A leucine on a loop of the target, an ASCH domain-containing protein from Mycobacteriaceae, is the landmark of this site: two helices of a 93-residue minibinder gather around it. The structures and binding changes described here all come from computation, with nothing measured in the lab.

Target sequence: MRSSSGLRSPFPRDADGGRPPDHGAEPAGRSVGPRGLIVRDPYASKLLNGEKIWEIRGRPTQIRGPVVIVKQGTGKAYGIANLVRVLGPLDLDDLVTSPEVPPEERDELRRDGLPYLKTYAYVFTSPQWFEHPMSYRHPNGAVTWVRLPDLDLDDVEWLRS

Starting binder: MKEYMERFQKLLKERGGAKTKKEMAKVVKEFLERERARGIEESGLFGDILSYLLNEINKKFPDVKPELEKLHDKLDNITPEEFIKEVEKILSQ

The predicted pose of the binder on its target:
């Protein structure tokens, strides 16, 4: 049964008209799924709530666009946000004076300093929670980014904020 | 990430603080070999931990900072074995 998302559903569809046929097994030529970024709580939730705009990382990335947010240690994806810019290298003063970093995280940074050789901020916009967290299988060898081949963004329900 | 940093600092202390570049390269190698057995590559933090290790090297041996920064720019697709070899190369000079 198809259900309409109650909110900003991208496109629940009743039929697959116009799409290439599926082969009935895991298609080798299909998209490998959206990218996920593994983020620890409470900062994953703060990102999805819009309280944290800058996610702080020890390396840059060329990845842009929609990013699924995975809470570290849960085996589940919780929502999506749009990665629009990567800033850096940044120093401690850049981070602890930035309102894009939550006050609690700024306090941690003041206390502990920056642990990385070079520090970057991934800038996120348009965060949205999934209505229900979605399980995924963590691939071996994933470092910061994972592919989520079993997650179909056209079928998710979105939490209204 | 805190637990990884704590385990690295504990290992570093157990090895006498890595007073030479050669000793530091050995500690980094030993740490990554232990952490690989615990699944560091699957943690989602591996790249950040590598950046941390480069910073720990920089704090102790700042003369190699330019080479550490070059290695930092390669972290997106590096394996533990490749990272260890690059660190050994940088610290053998």
């Amino acid at each position: 049964m198809r259900s309409s998302s109650g909110l900003r559903s991208p496109f629940p569809r009743d039929a697959d008209g116009g799409r290439p046929p599926d082969h009935g097994a895991e298609p080798a030529g299909r998209s490998v799924g959206p990218r996920g970024l593994i983020v620890r709580d409470p900062y994953a939730s703060k990102l999805l709530n819009g309280e944290k705009i800058w996610e702080i990382r020890g390396r840059p990335t060329q990845i842009r666009g929609p990013v699924v947010i995975v809470k570290q240690g849960t085996g589940k994806a919780y929502g999506i946000a749009n990665l629009v810019r990567v800033l850096g290298p940044l120093d401690l003063d850049d981070l602890v004076t930035s309102p894009e970093v939550p006050p609690e995280e700024r306090d941690e940074l003041r206390r502990d300093g920056l642990p990385y050789l070079k520090t970057y901020a991934y800038v996120f916009t348009s965060p949205q929670w999934f209505e229900h967290p979605m399980s995924y299988r963590h691939p071996n060898g994933a470092v910061t980014w994972v592919r989520l081949p079993d997650l179909d963004l056209d079928d998710v329900e979105w939490l209204r904020s | 990430m805190k637990e990884y940093m704590e385990r690295f600092q504990k290992l570093l202390k157990e090895r006498g603080g890595a007073k030479t570049k050669k000793e530091m390269a050995k500690v980094v190698k030993e740490f990554l070999e232990r952490e690989r057995a615990r699944g560091i590559e699957e943690s989602g933090l591996f790249g950040d931990i590598l950046s941390y290790l480069l910073n720990e090297i920089n704090k102790k041996f700042p003369d190699v900072k330019p080479e550490l920064e070059k290695l930092h720019d390669k972290l997106d697709n590096i394996t533990p074995e490749e990272f260890i070899k690059e660190v050994e190369k940088i610290l053998s000079q």

Each candidate is made from the parent sequence, the best binder so far. The first carries E42→K, at a loop glutamate that rests on the target's N140 and hydrogen-bonds through its backbone to H138. Predicted binding is improved, and K42 joins the parent sequence. The lysine keeps both contacts and adds a hydrogen bond to N140, a plausible source of the gain, although binder M5 loses touch with target P115.

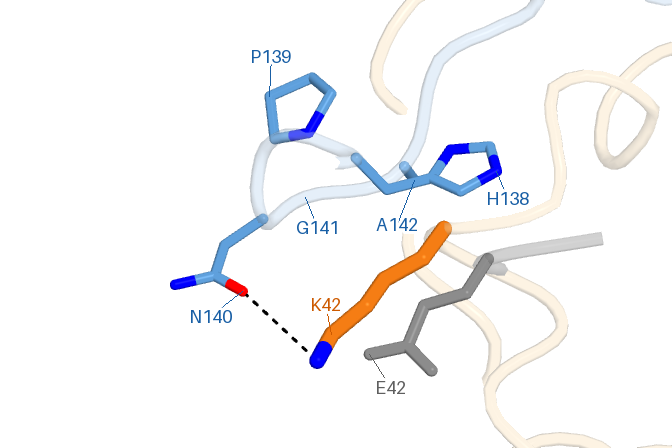
E42→K, with the old side chain in gray, the new one in orange and target residues H138 to A142 in blue. Only one of the repeated predictions is pictured each time, with dashes for its possible hydrogen bonds; the text follows the consensus of the predictions, so the two can differ.

Next door, S43→D replaces a loop serine that only grazes the target's I38. Predicted affinity falls. The aspartate brushes target A142 and V143, so it may be bringing a charge to the interface without a partner.

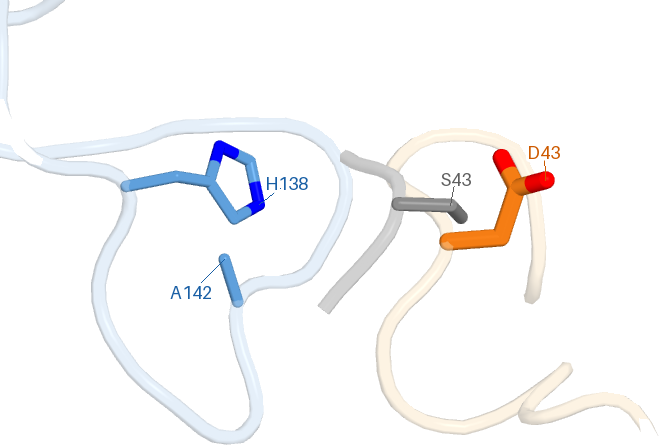
S43→D, shown with target H138 and A142.

E41→R/Y52→W/N55→M/D76→N reaches across the interface. In the binder's loops, E41 skims target G141 to V143, and D76 forms a salt bridge with target R59. On helix 3, Y52 leans on target P115, while N55 lies along P115 to L117 and hydrogen-bonds to the backbone of L114 and P115.

This candidate is expected to be a weaker binder. W52 adds contact with target Y116 and R41 stays peripheral, but M55 loses the backbone bonds. N76 trades its salt bridge for packing on target R59 and hydrogen bonds to R59 and the P60 backbone. The lost polar contacts may matter, though no single replacement can be blamed.

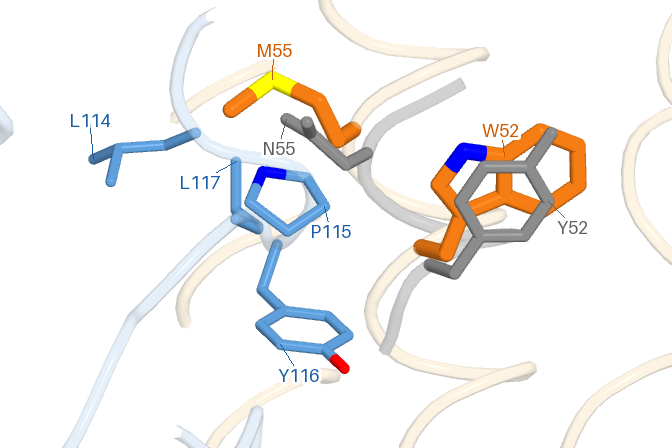
N55→M and Y52→W beside target residues L114 to L117.

S43→T returns to the serine that lightly touches target I38. The replacement is expected to hurt. Threonine makes the same faint contact, and the backbone of binder L75 gains a hydrogen bond to target R59, so the contacts do not explain the loss.

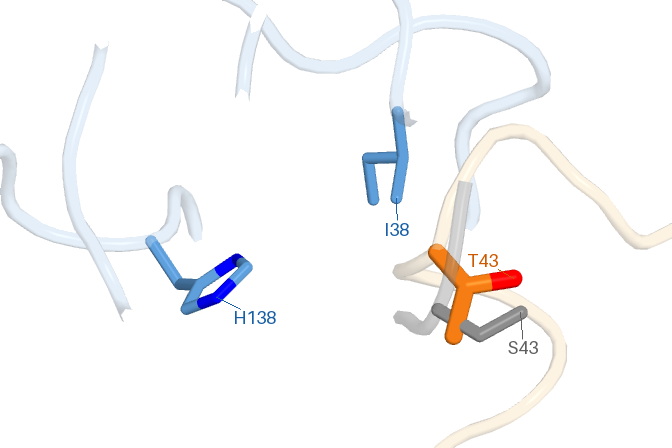
S43→T, shown with target I38 and H138.

N55→L changes only the helix 3 asparagine that bonds to the backbone of target L114 and P115. Predicted binding is reduced. Leucine still packs along target P115 to L117, but its side chain, like methionine's, cannot donate those hydrogen bonds, which is the likely cost. Binder S51 also loses its bond to target G58, and binder Y52 its contact with P115.

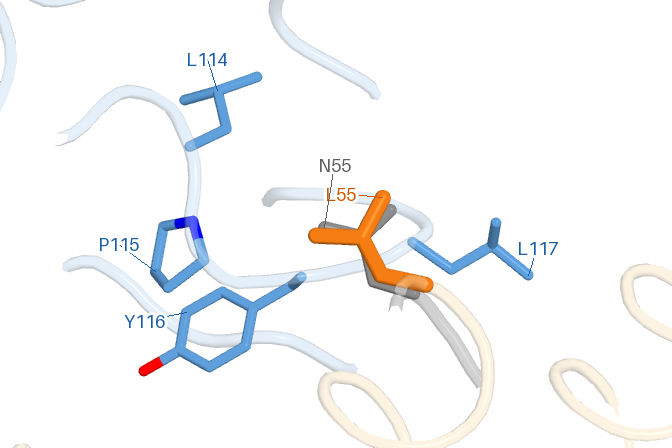
N55→L against target L114, P115, Y116 and L117.

G47→T adds a side chain to a helix 3 glycine that just reaches target R59 and T144. Predicted affinity falls sharply, even though the threonine hydrogen-bonds to T144 and new contacts appear elsewhere. The contacts give no clear reason; perhaps a branched side chain is hard to accommodate this close to the target.

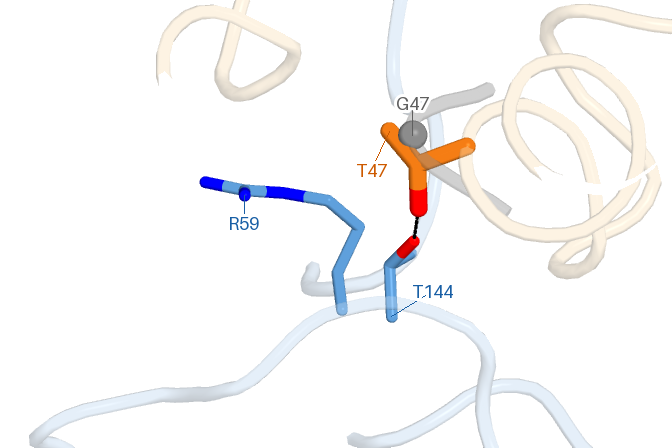
G47→T, shown with target R59 and T144.

One position along, D48→Y replaces an aspartate that forms a salt bridge with target R57, bonds to the G58 backbone and touches Y116. This is predicted to weaken binding. Tyrosine lies against target R57 to R59, Y116 and T144, but the binder shifts, and its S51 and H72 also lose their bonds to G58. Broader packing seems a poor substitute for the charge pair and hydrogen bonds.

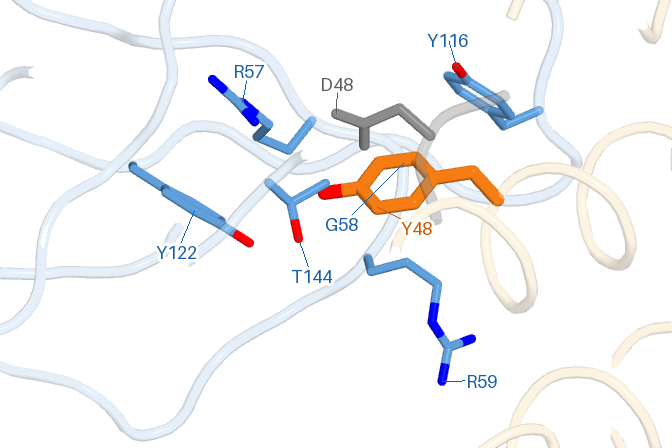
D48→Y among target R57, G58, R59, Y116 and T144.

E41→D shortens the loop glutamate at the fringe of target G141 to V143. Predicted binding is essentially unchanged, and the parent sequence keeps E41. Aspartate preserves both the charge and the glancing contacts, which probably explains the tie.

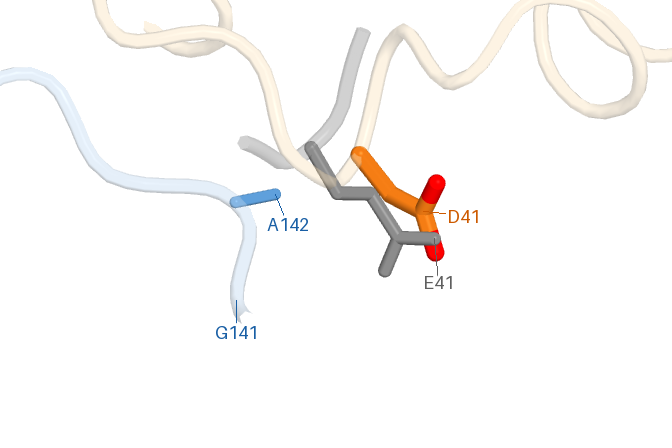
E41→D near target G141 and A142.

In A37→E/S43→D/N58→F/H72→N, the old A37 on helix 2 has no lasting target contact, S43 grazes target I38, and N58 on helix 3 rests on target L117, the landmark leucine. H72 on helix 4 lies against target L117 and K118 and hydrogen-bonds with G58 and R59.

The combination is expected to be a stronger binder, and all four replacements enter the parent sequence. F58 meets L117 with an aromatic ring, a natural partner for leucine. D43, unfavorable on its own earlier, now hydrogen-bonds to target Q72. N72 keeps the histidine's contacts except the R59 bond, E37 stays off the interface, and binder N55 loses its bond to target L114. Better packing on L117 is a reasonable guess, but the credit cannot be divided.

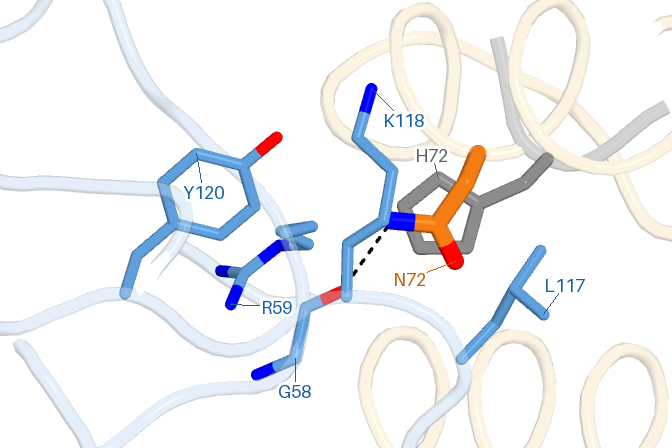
H72→N, shown with target G58, R59, L117, K118 and Y120.

E41→R now comes alone, reversing the charge of the glutamate that skims target G141 to V143. Predicted binding is greatly reduced. Arginine only brushes target N140 to A142, yet farther away binder D48 loses its packing on target R57, and binder S51 and N72 each lose a contact with target G58. Since aspartate is tolerated here, charge may matter, perhaps because the site is rich in arginines.

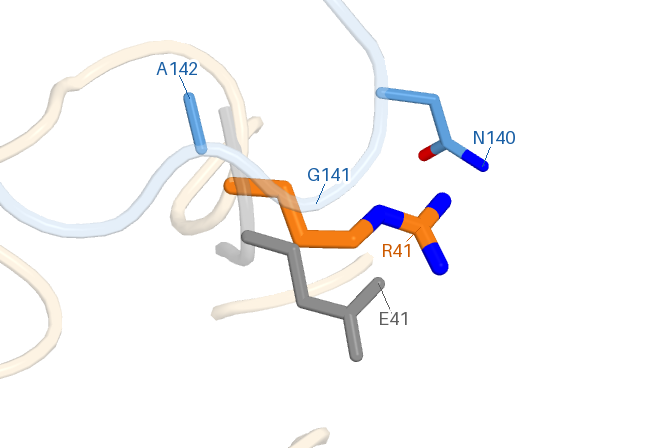
E41→R near target N140, G141 and A142.

D76→T replaces a loop aspartate that, in this parent sequence, pairs with target R59, packs against T61 and hydrogen-bonds to T61 and W145. The candidate is expected to be a much weaker binder. Threonine retains only a faint touch on R59, suggesting that the carboxylate holds this polar cluster together.

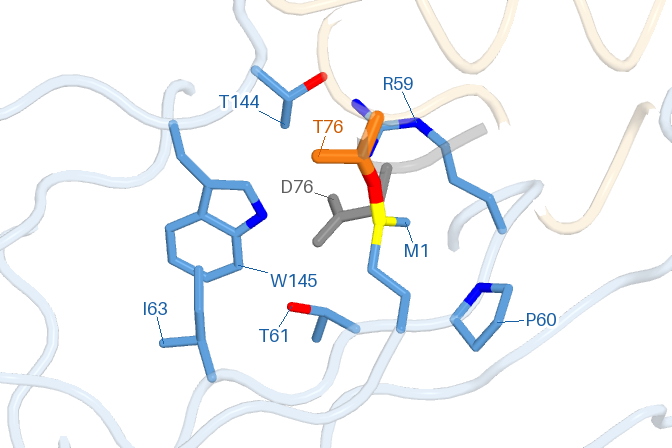
D76→T, shown with target R59, P60, T61 and W145.

D48→H revisits the helix 3 aspartate that pairs with target R57, bonds to the G58 backbone and rests on Y116. Predicted affinity drops steeply. The binder cannot be placed reliably, so its new contacts are unknown. As with tyrosine, losing the negative charge opposite R57 is a likely cause.

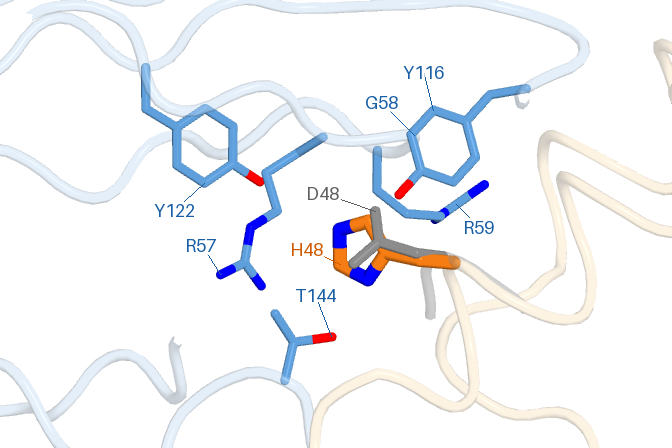
D48→H, shown with target R57, G58, R59 and Y116.

K26→E/E41→D/F58→N/N72→H restores two starting residues and makes two other changes. K26 on helix 2 has no regular target partner, and E41 skims target G141 to V143. F58 and N72 both lie against target L117, with N72 also touching K118 and bonding to the G58 backbone.

The set is predicted to weaken binding. The binder shifts: N58 and H72 still reach L117, but H72 bonds to target R59 instead of G58. E26 stays off the interface and D41 at its fringe. This fits a benefit from F58 or N72, without isolating either.

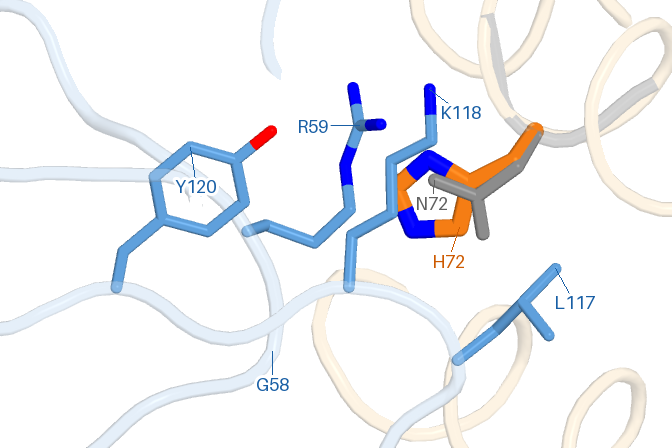
N72→H near target G58, R59, L117 and K118, with the old binder overlaid on the new pose.

L45→E puts an acid in place of a loop leucine resting on target R40. Predicted affinity rises, and E45 is carried forward. Glutamate keeps the packing and adds a salt bridge to R40, which apparently outweighs the like charge of target E55 nearby. Other contacts rearrange too: binder K2 reaches target Y43 and Y116, and binder Y4 meets R40, while binder S51 lets go of target G58 and binder N55 loses its bond to P115.

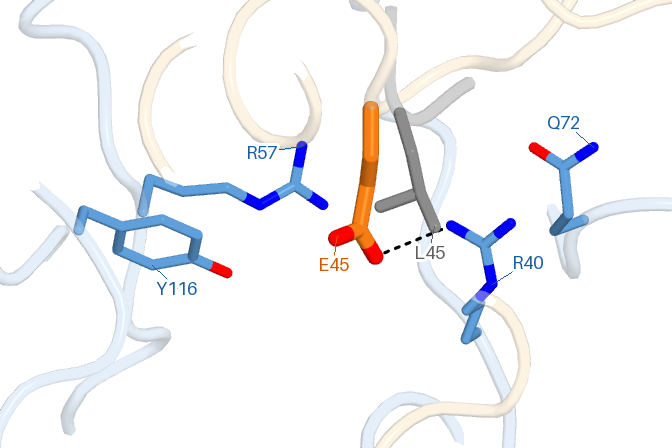
L45→E among target R40, R57, Q72 and Y116.

S92→N alters a helix 5 serine with no persistent target contact. Predicted binding stays about level, and the parent sequence retains serine. Asparagine finds no partner either, presumably why it makes so little difference.

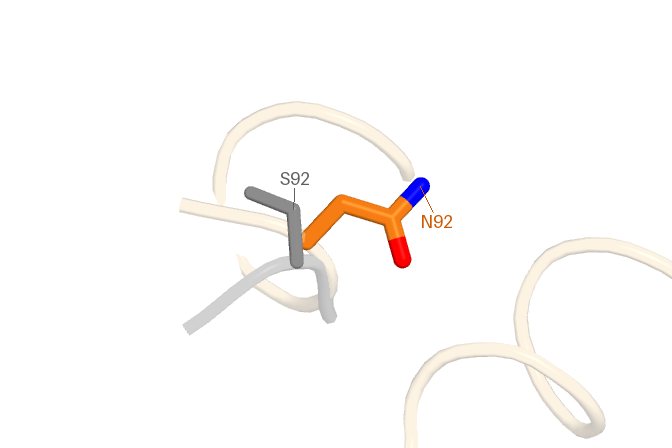
S92→N, with no target residue close enough to draw.

K10→E reverses the charge of a helix 1 lysine that also lacks a regular target partner. It is expected to hurt badly. Glutamate makes no lasting contact either, so direct contacts offer no explanation; an effect on the binder's own fold or on longer-range electrostatics is possible.

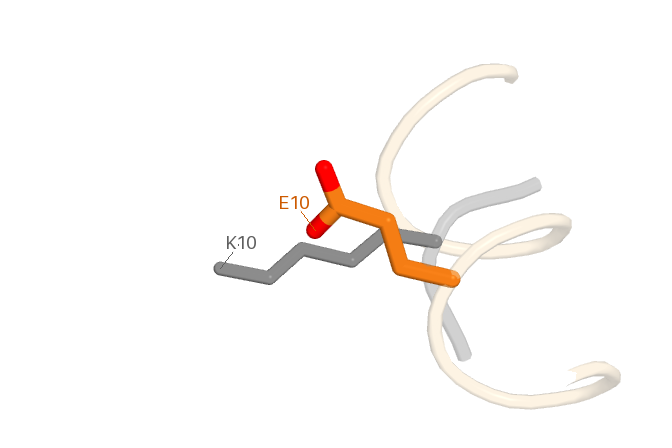
K10→E, with no target residue near enough to show.

D43→E/E45→W/S51→W/N55→I changes two patches. The loop acids D43 and E45 both form salt bridges with target R40. On helix 3, S51 and N55 lie against target Y116 and hydrogen-bond to the backbone of L117 and L114, respectively.

Predicted binding is far weaker, and no dependable arrangement of the complex emerges. Removing an R40 partner while placing bulky, nonpolar groups against the target's backbone could explain it, though the effects cannot be separated.

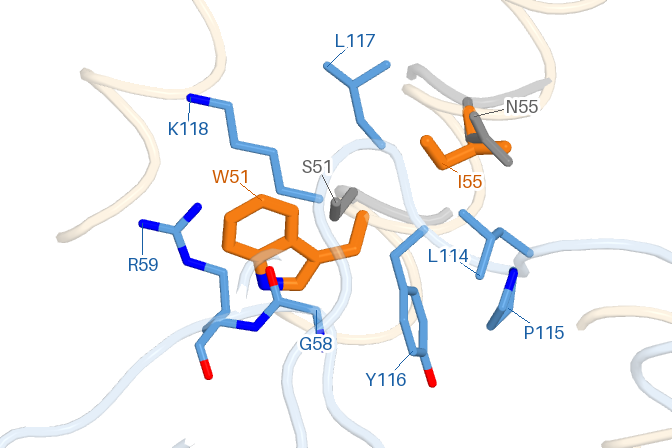
S51→W and N55→I beside target L114 to K118, with the candidate overlaid on the earlier design's pose.

The best design overall is the one produced by L45→E, and it is expected to be a much stronger binder than the start. It carries A37→E/E42→K/S43→D/L45→E/N58→F/H72→N.

Final binder: MKEYMERFQKLLKERGGAKTKKEMAKVVKEFLERERERGIEKDGEFGDILSYLLNEIFKKFPDVKPELEKLNDKLDNITPEEFIKEVEKILSQ

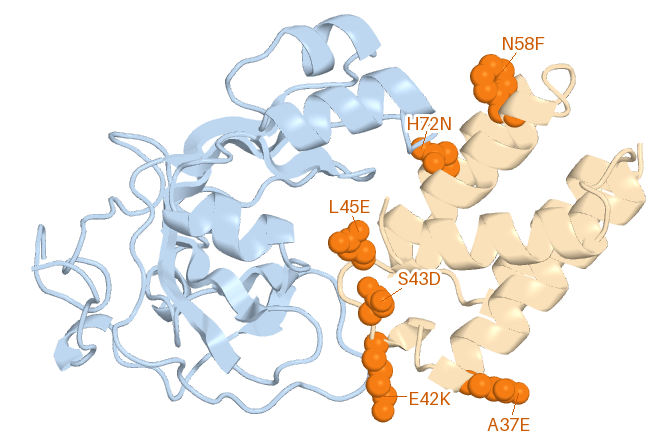
The whole final complex, with the target in pale blue, the binder in pale orange and side chains that differ from the start as orange spheres.

The predictions favor a binder that meets this target's basic residues with acids: E45 opposite target R40, D48 opposite R57 and D76 opposite R59, each supported by single replacements. Binder D73 pairs with target K118 but is untested. Binder D43 also reaches R40, though its value appears to depend on the surrounding sequence.

Along the target's L114 to L117 loop, the favored design uses small polar side chains, S51 and N55, to bond to the backbone, while its L54, F58 and N72 surround the leucine. Support for F58 and N72 comes only from combined replacements. Elsewhere on the binder, the predictions prefer lysine at 42, glycine at 47 and an acid at 41.

They argue against trading the acids at 48 and 76 or the hydrogen bonds at 55 for neutral bulk, and against reversing the charge at 41 or 10, even though those positions make little or no direct contact with the target.